Fitting an antibody to a fimbrial protein

An aspartate in a loop of the target, a fimbrial protein from Morganellaceae, lay within reach of both chains of the starting antibody Fv. All structures and binding effects described here, however plausible, were computed rather than measured.

Target sequence: MRLTFTGTADSTDITSLYKNNGTATNIAIQLQSGDGATPLGNSKVLTIPTNGQPLVSIPLRTRAFSSLGNGTSGTLSANITATITYL

Starting design: VH: QVQLVQSGPEVKKPGASVKVSCKASGYTITDHVLSWVRQAPGQGLEWLGWIDPEYGITNYAQKFQGRVTMTTDTSTSTASMELRSLRSDDTAVYYCARIPTYDDDDDYDEDSDGNAPWGQGTLVTVSS VL: DIQMTQSPVSLSASVGDRVTITCRASQSEVSDVNWYQQKPGRAPKLLIYYTSNLATGGPSRFSGRGSETEFSLTISSLQPEDFATYYCQQSYAGLHTFGQGTKLEIK

This is the structural model for those sequences.
Amino acid sequence: MRLTFTGTADSTDITSLYKNNGTATNIAIQLQSGDGATPLGNSKVLTIPTNGQPLVSIPLRTRAFSSLGNGTSGTLSANITATITYL
Amino acid sequence: QVQLVQSGPEVKKPGASVKVSCKASGYTITDHVLSWVRQAPGQGLEWLGWIDPEYGITNYAQKFQGRVTMTTDTSTSTASMELRSLRSDDTAVYYCARIPTYDDDDDYDEDSDGNAPWGQGTLVTVSS
Amino acid sequence: DIQMTQSPVSLSASVGDRVTITCRASQSEVSDVNWYQQKPGRAPKLLIYYTSNLATGGPSRFSGRGSETEFSLTISSLQPEDFATYYCQQSYAGLHTFGQGTKLEIK
Repeated sequence: MRLTFTGTADSTDITSLYKNNGTATNIAIQLQSGDGATPLGNSKVLTIPTNGQPLVSIPLRTRAFSSLGNGTSGTLSANITATITYL
Repeated sequence: QVQLVQSGPEVKKPGASVKVSCKASGYTITDHVLSWVRQAPGQGLEWLGWIDPEYGITNYAQKFQGRVTMTTDTSTSTASMELRSLRSDDTAVYYCARIPTYDDDDDYDEDSDGNAPWGQGTLVTVSS
Repeated sequence: DIQMTQSPVSLSASVGDRVTITCRASQSEVSDVNWYQQKPGRAPKLLIYYTSNLATGGPSRFSGRGSETEFSLTISSLQPEDFATYYCQQSYAGLHTFGQGTKLEIK
């Protein structure tokens, strides 16, 4: 099974951060693996062996992140697409 | 001073269950994912799973799926791991540990994720 | 299922030596590796996270590098307190695997 993540990258870290379309400034949105250890930025691809399992669970988490500091209060919004391809 | 303090040693018979607890201090338990890892005598490290205490989301190693349950009680800052249907080859030291992750403080230096402590370990002995 | 194979399994070296321990992943989609030090009778301790970052309070003689399938931990000048077993660990897609360990003995 293959997962491809896509969305609008944030210019402060195009490999790990998504641009905030909300009102908060100097803040981006980070998608991560459920353990928080792996950033899942724009164009990230995960290849996960299914080993014949009928159900595969991939927990995810999100956080707000300010690479340059001085994030302002406001809303957060990003659209991230996970495309699933069975091999 | 971040600390993870685990419950004391356990002796169990085959077929029983064991519950190991891990009390967090010096940080808010819901801020970090906790991992459970075991080490059989003279052997390497084996991952059992992790829990996100904020949402109760878990991920278990396939080997333990169906035998392990991980929970948290945020009111006591305590995580627990229960292993059921014990066998003699489950004899091991069981550890809780914080997983190294990005800092969730959006106003602070994210490079500080280098503090990921381990509990002291809990010996579980399974013998007839 | 990602396997992590460490090399060497054990090693003896002298104080002041440069030591390198390697960890090989079974697939190239492992992006980062953590390194842990464990002394006898003690819990493991984080040394290196995300391949190359030194853990808080860790000695600067430890460094990590690598990408894809090949990762290494280097001790630039071995000290007597570095006697321990070292483990690499990967967390691809939230699934964790440890290497089998490398026991470092100091002469």

Numbering is sequential along each chain, not by an antibody scheme. That aspartate, target Asp35, packed against heavy-chain Val33 and Trp50 and hydrogen-bonded to light-chain His96. Heavy-chain Asp52 formed a salt bridge with target Arg61, while the light chain met the target strand bearing Leu46 and Thr47.

Mutant 1. Arginine in place of light-chain Ser31, in CDR-L1, was predicted to diminish binding greatly relative to the start. The serine had no stable target contact, so lost interactions did not explain why the mutant could not be placed reliably.

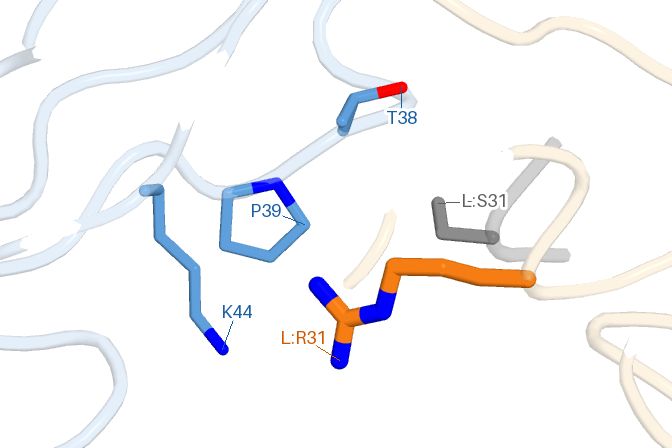
Arginine (orange) in place of light-chain Ser31 (gray), with target Thr38, Pro39 and Lys44 (blue). The close-ups each come from a single predicted structure, whose polar contacts are dashed; the text goes by what most predictions agree on, which may be fewer bonds.

Mutant 2. With glutamine in place of heavy-chain Trp50, predicted affinity decreased sharply. This CDR-H2 tryptophan had covered target Gly34, Asp35 and Pro59, and no convincing complex emerged without it. A flexible amide probably could not replace the broad, flat ring.

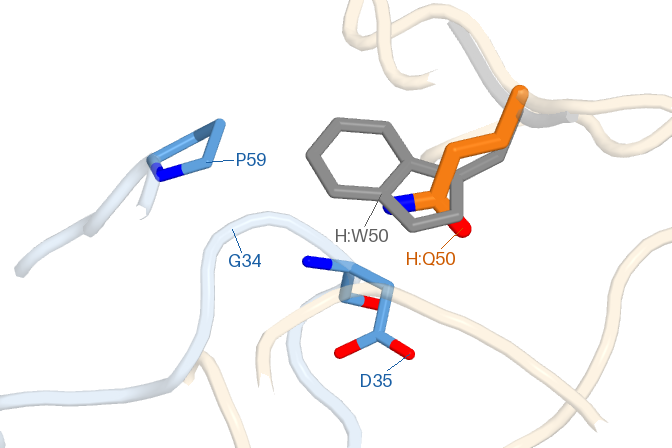
Glutamine in place of heavy-chain Trp50, overlaid on the earlier pose with target Gly34, Asp35 and Pro59.

Mutant 3. Threonine in place of heavy-chain Val33, in CDR-H1, was predicted to be strongly deleterious. Valine had packed against target Asp35, whereas the mutant's binding mode was uncertain. Threonine has much the same shape but trades a methyl for a hydroxyl, suggesting that this spot needed a nonpolar surface.

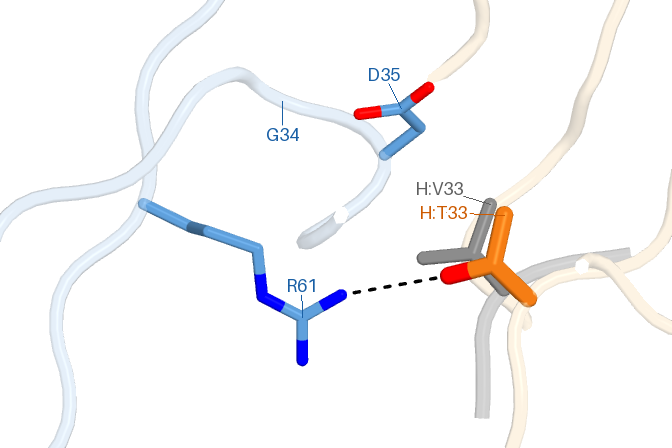
Threonine in place of heavy-chain Val33, with target Gly34, Asp35 and Arg61.

Mutant 4. Lysine in place of heavy-chain Val33, tryptophan in place of heavy-chain Tyr102 and asparagine in place of light-chain Glu29 were together expected to reduce affinity severely. The original residues had contacted target Asp35, Pro39 and Thr47, respectively. No dependable structure resulted, and no single mutation could be blamed.

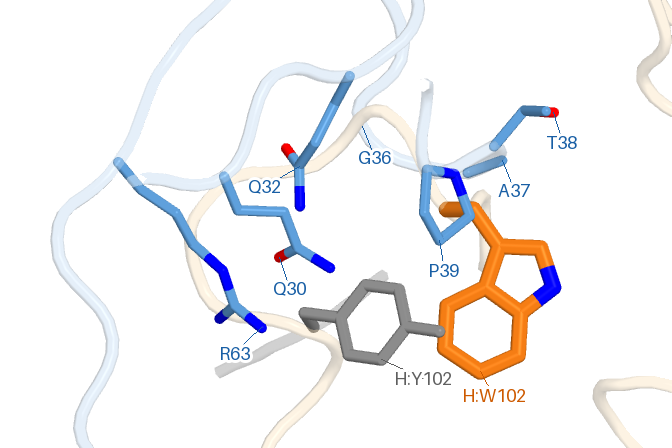
Tryptophan in place of heavy-chain Tyr102, overlaid on the earlier pose with target Thr38, Pro39 and Arg63.

Mutant 5. Methionine in place of light-chain Ser91, in CDR-L3, was predicted to boost binding. Serine had only grazed target Asp35, Ala37 and Thr38, but methionine packed against Ala37, its longer nonpolar side chain presumably filling a gap. This became the best design so far.

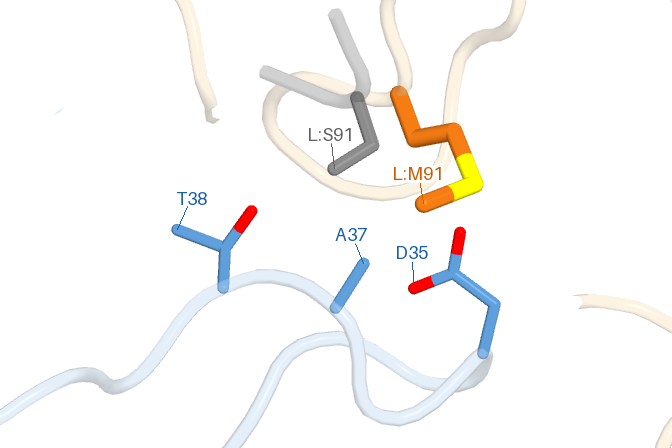
Methionine in place of light-chain Ser91, with target Asp35, Ala37 and Thr38.

Mutant 6. With asparagine in place of light-chain Tyr92, that design was predicted to bind worse. Tyrosine had lain against target Leu46 and Ile48 and hydrogen-bonded to the Thr47 backbone. Asparagine, apparently too short to do likewise, merely brushed the target, and light-chain Gln27 also lost its bond to that backbone.

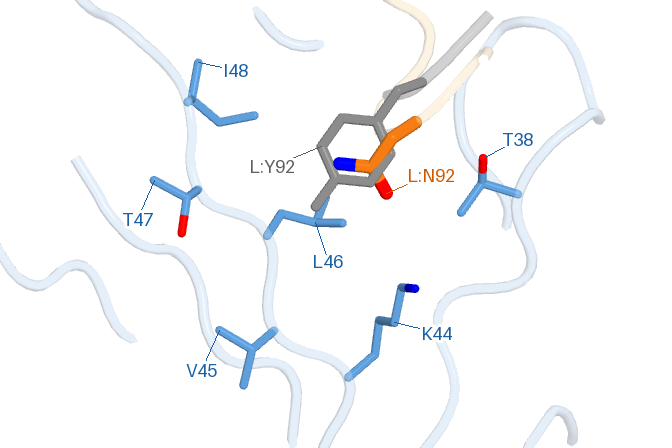
Asparagine in place of light-chain Tyr92, with target Leu46, Thr47 and Ile48.

Mutant 7. Methionine in place of light-chain Glu29 and valine in place of light-chain Ala93 decreased predicted affinity greatly. Valine reached target Ile48 as well as Leu46, but methionine found no lasting partner. Hydrogen bonds to target Thr47 and Thr38 disappeared, perhaps outweighing both the added packing and a new bond from light-chain Tyr50 to target Ala37.

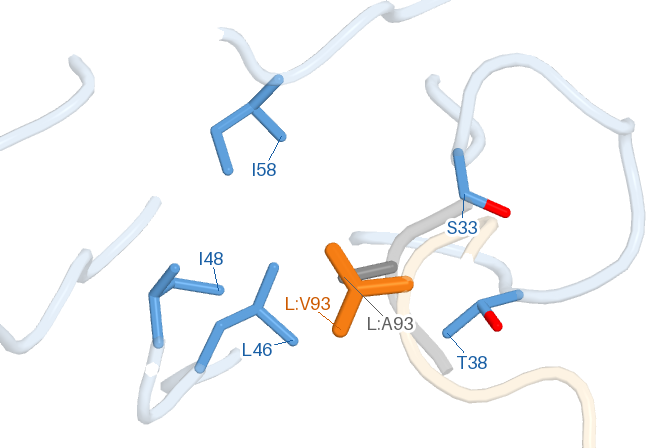
Valine in place of light-chain Ala93, with target Thr38, Leu46 and Ile48.

Mutant 8. Three light-chain mutations, tyrosine in place of Asp32, asparagine in place of Ala93 and tryptophan in place of Leu95, were expected to enhance affinity. Where aspartate had been idle, tyrosine packed against target Thr38 and hydrogen-bonded to it and to the Ala37 backbone. Asparagine exchanged alanine's contacts for a bond to the target Thr47 backbone. Tryptophan spread across the hydrophobic target residues Ile48, Pro49 and Ile58, a patch that leucine had scarcely reached. The antibody also shifted, and light-chain Glu29 gained a salt bridge to target Arg2. All three mutations were carried forward, their separate contributions unknown.

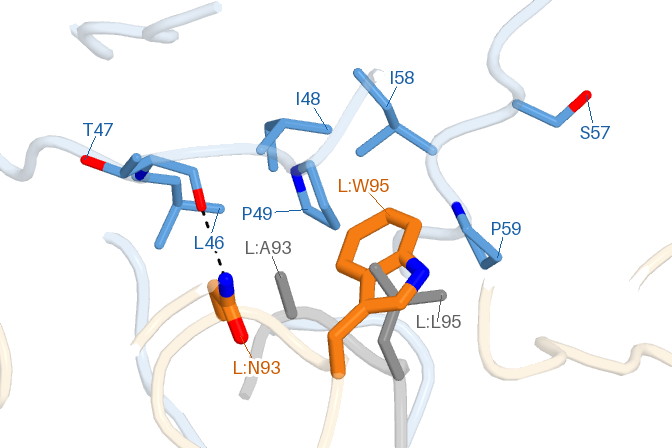
Asparagine and tryptophan in place of light-chain Ala93 and Leu95, with target Thr47, Ile48, Pro49 and Ile58.

Mutant 9. Histidine in place of heavy-chain Trp50 was predicted to be highly deleterious. As with glutamine, the complex became uncertain. A smaller aromatic ring seemed unable to span target Gly34, Asp35 and Pro59.

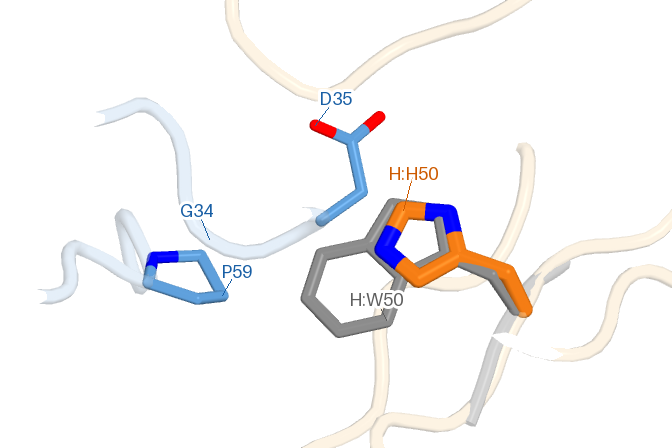
Histidine in place of heavy-chain Trp50, overlaid on the earlier pose with target Gly34, Asp35 and Pro59.

Mutant 10. Proline in place of heavy-chain Asp103 and tyrosine in place of light-chain Asn93 were predicted to diminish binding greatly. Neither aspartate nor proline held the target. Tyrosine gave up the bond to target Thr47 for a backbone bond to Thr38 and packing against Leu46, Ile48 and Pro49. The antibody moved, however, and heavy-chain Asn59, Gln62 and Ile99 lost their packing, so a local gain may have cost contacts elsewhere.

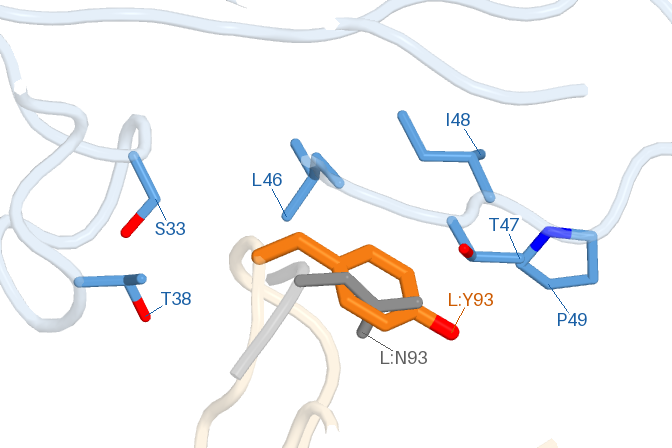
Tyrosine in place of light-chain Asn93, with target Thr38, Leu46, Ile48 and Pro49.

Mutant 11. With asparagine in place of heavy-chain Asp52, phenylalanine in place of light-chain Tyr32 and tyrosine in place of light-chain Asn93, predicted affinity decreased steeply. Uncharged asparagine lost the salt bridge to target Arg61, and phenylalanine, lacking a hydroxyl, lost the bonds to target Ala37 and Thr38. The new tyrosine bonded to target Lys44 instead of Thr47 and packed around it, apparently too little compensation.

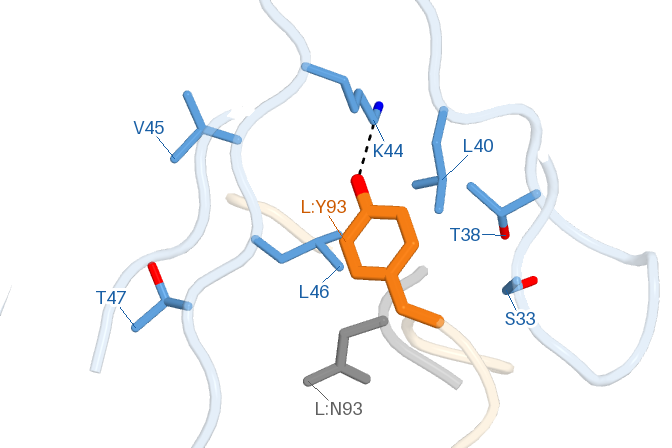
Tyrosine in place of light-chain Asn93, with target Thr38, Leu40, Lys44 and Leu46.

Mutant 12. Isoleucine in place of heavy-chain Asp109, in CDR-H3, was predicted to be neutral. Neither residue engaged the target consistently, and the mutation was not kept.

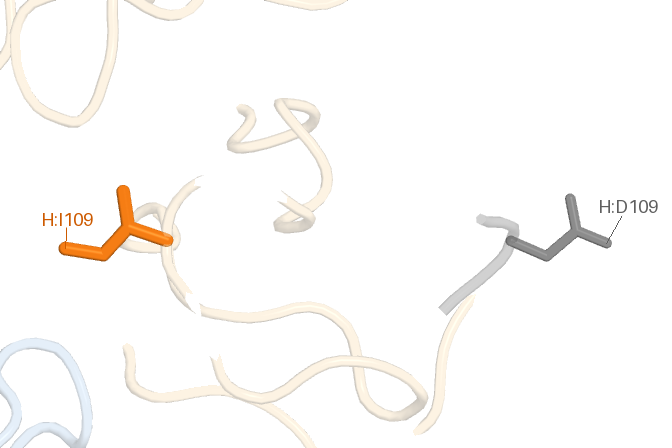
Isoleucine in place of heavy-chain Asp109, with the earlier antibody overlaid on the new pose and no target residue nearby.

Mutant 13. Glutamine in place of Asp52, histidine in place of Ile99 and tyrosine in place of Asp103, all heavy-chain mutations, were expected to reduce affinity greatly. The mutant had no reliable placement. Disturbing the Asp52 salt bridge or the packing of Ile99 against target Asp35 could account for this, while Asp103 had no regular contact to lose.

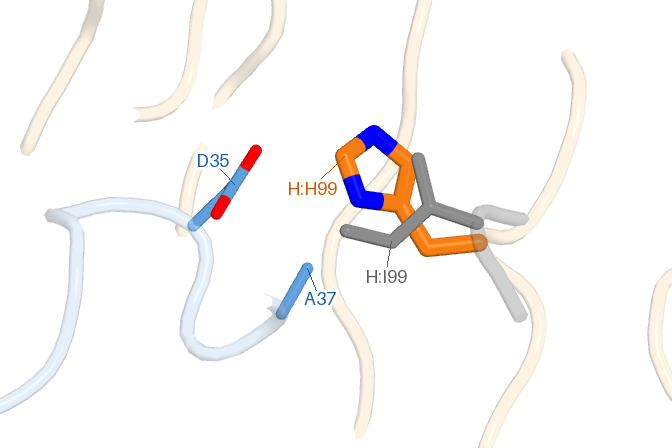
Histidine in place of heavy-chain Ile99, overlaid on the earlier pose with target Asp35 and Ala37.

Mutant 14. Glutamine in place of heavy-chain Asp111 left predicted affinity about the same. This CDR-H3 position made no persistent target contact before or after, and the aspartate stayed.

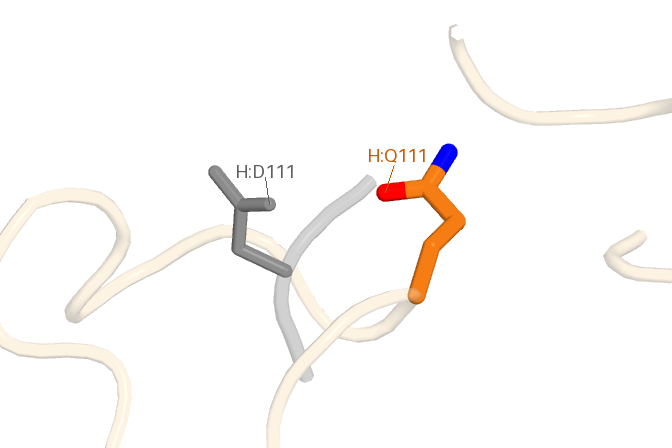
Glutamine in place of heavy-chain Asp111, with the earlier antibody overlaid on the new pose and no target residue nearby.

Mutant 15. With proline in place of heavy-chain Val33 and valine in place of light-chain Tyr32, the antibody was predicted to bind far worse. No clear binding mode remained. Proline may have distorted CDR-H1 beside target Asp35, and valine could not supply tyrosine's hydrogen bonds to target Ala37 and Thr38.

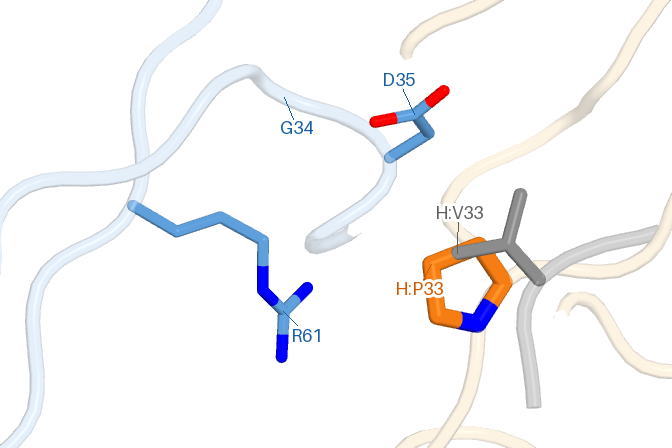
Proline in place of heavy-chain Val33, with target Gly34, Asp35 and Arg61.

Mutant 16. Aspartate in place of heavy-chain Trp50, with threonines in place of heavy-chain Asn59 and Ile99, was predicted to be severely deleterious. The original side chains had packed around target Gly34, Asp35 and Pro59, and their replacements gave no trustworthy complex. Lost surface and a negative charge near target Asp35 were both plausible causes.

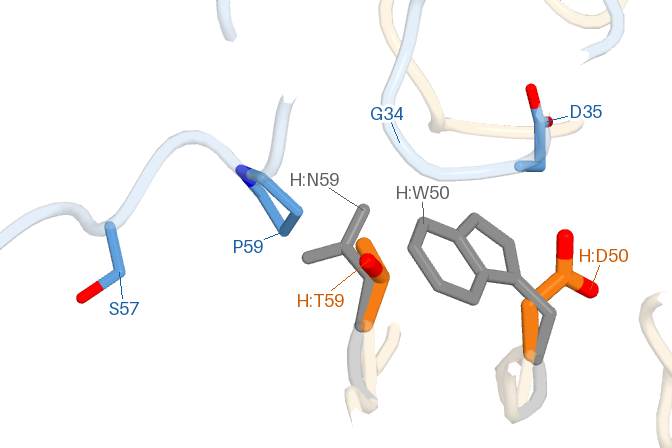
Aspartate and threonine in place of heavy-chain Trp50 and Asn59, overlaid on the earlier pose with target Gly34, Asp35 and Pro59.

Mutant 17. Asparagine in place of light-chain Tyr32 was predicted to diminish binding. The contacts with target Ala37 and Thr38 vanished. Since asparagine can also form hydrogen bonds, tyrosine's reach and ring probably mattered.

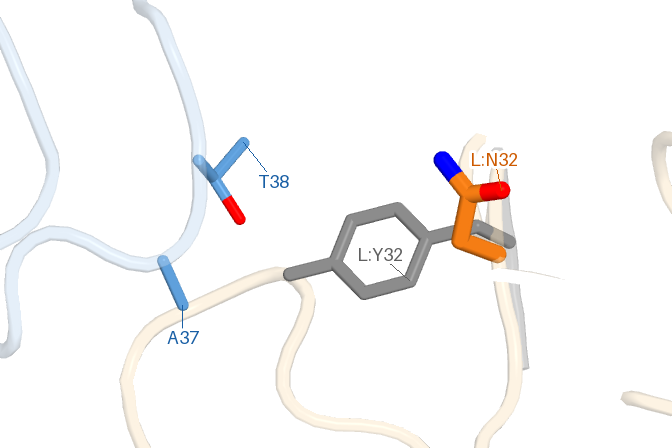
Asparagine in place of light-chain Tyr32, with target Ala37 and Thr38.

Mutant 18. Isoleucine in place of heavy-chain Asp109 and asparagine in place of light-chain Tyr92 were predicted to be beneficial, and both were kept. Asparagine lost tyrosine's packing against target Leu46 but retained a backbone bond to Thr38 and added a hydrogen bond to Lys44. Light-chain Glu29 left target Arg2 and gained contacts along Lys44, Leu46 and Thr47. Isoleucine made no stable contact and had been neutral alone, so asparagine was the likelier contributor. The contrast with mutant 6 may reflect its new neighbours, since light-chain Asn93 and Trp95 now held target Thr47 and Ile48, as tyrosine once had.

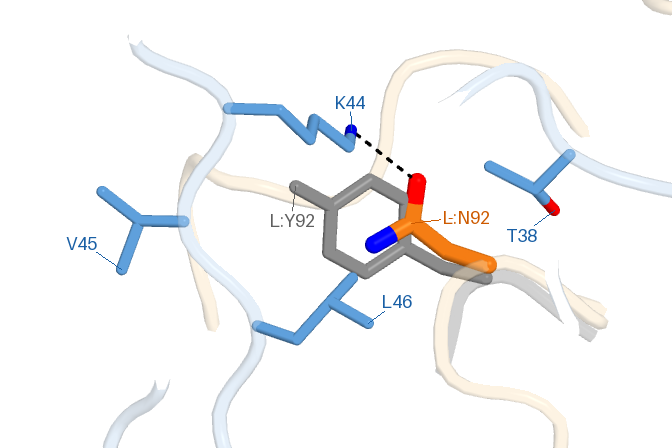
Asparagine in place of light-chain Tyr92, with target Thr38, Lys44, Val45 and Leu46.

Mutant 18 was the best overall and was predicted to bind far better than the start. It carried light-chain Tyr32, Met91, Asn92, Asn93 and Trp95, plus heavy-chain Ile109, and its interface was modelled with confidence.

Final design: VH: QVQLVQSGPEVKKPGASVKVSCKASGYTITDHVLSWVRQAPGQGLEWLGWIDPEYGITNYAQKFQGRVTMTTDTSTSTASMELRSLRSDDTAVYYCARIPTYDDDDDYIEDSDGNAPWGQGTLVTVSS VL: DIQMTQSPVSLSASVGDRVTITCRASQSEVSYVNWYQQKPGRAPKLLIYYTSNLATGGPSRFSGRGSETEFSLTISSLQPEDFATYYCQQMNNGWHTFGQGTKLEIK

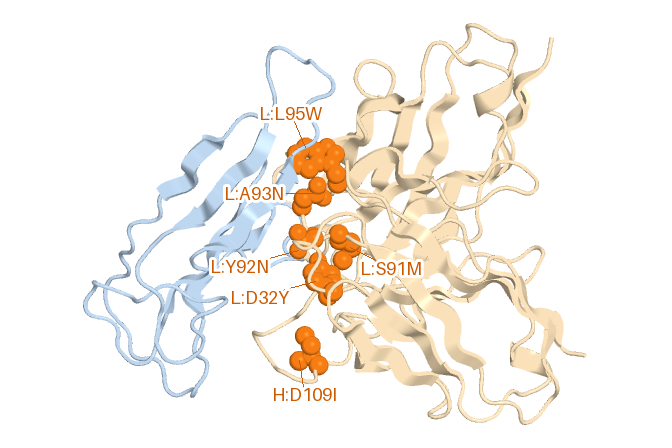
The final complex, with the target pale blue, the antibody pale orange and the mutated side chains as orange spheres.

The predictions favored preserving the surroundings of target Asp35: a large aromatic ring at heavy-chain position 50 and nonpolar valine at 33. Heavy-chain Ile99 and the salt bridge from heavy-chain Asp52 also seemed worth keeping, though they were changed only in combinations, and light-chain His96 went untested.

The predicted gains centred on the light chain, with methionine at 91 against target Ala37, tyrosine at 32 reaching target Thr38 and, as part of a group, tryptophan at 95 over the hydrophobic patch. Polar light-chain Glu29, Asn92 and Asn93 suited the target strand from Lys44 to Thr47, although Asn92 was favored only after its neighbours had changed. The predictions argued against smaller or more polar heavy-chain side chains around target Asp35, arginine at light-chain position 31, and combinations placing valine or tyrosine at light-chain position 93.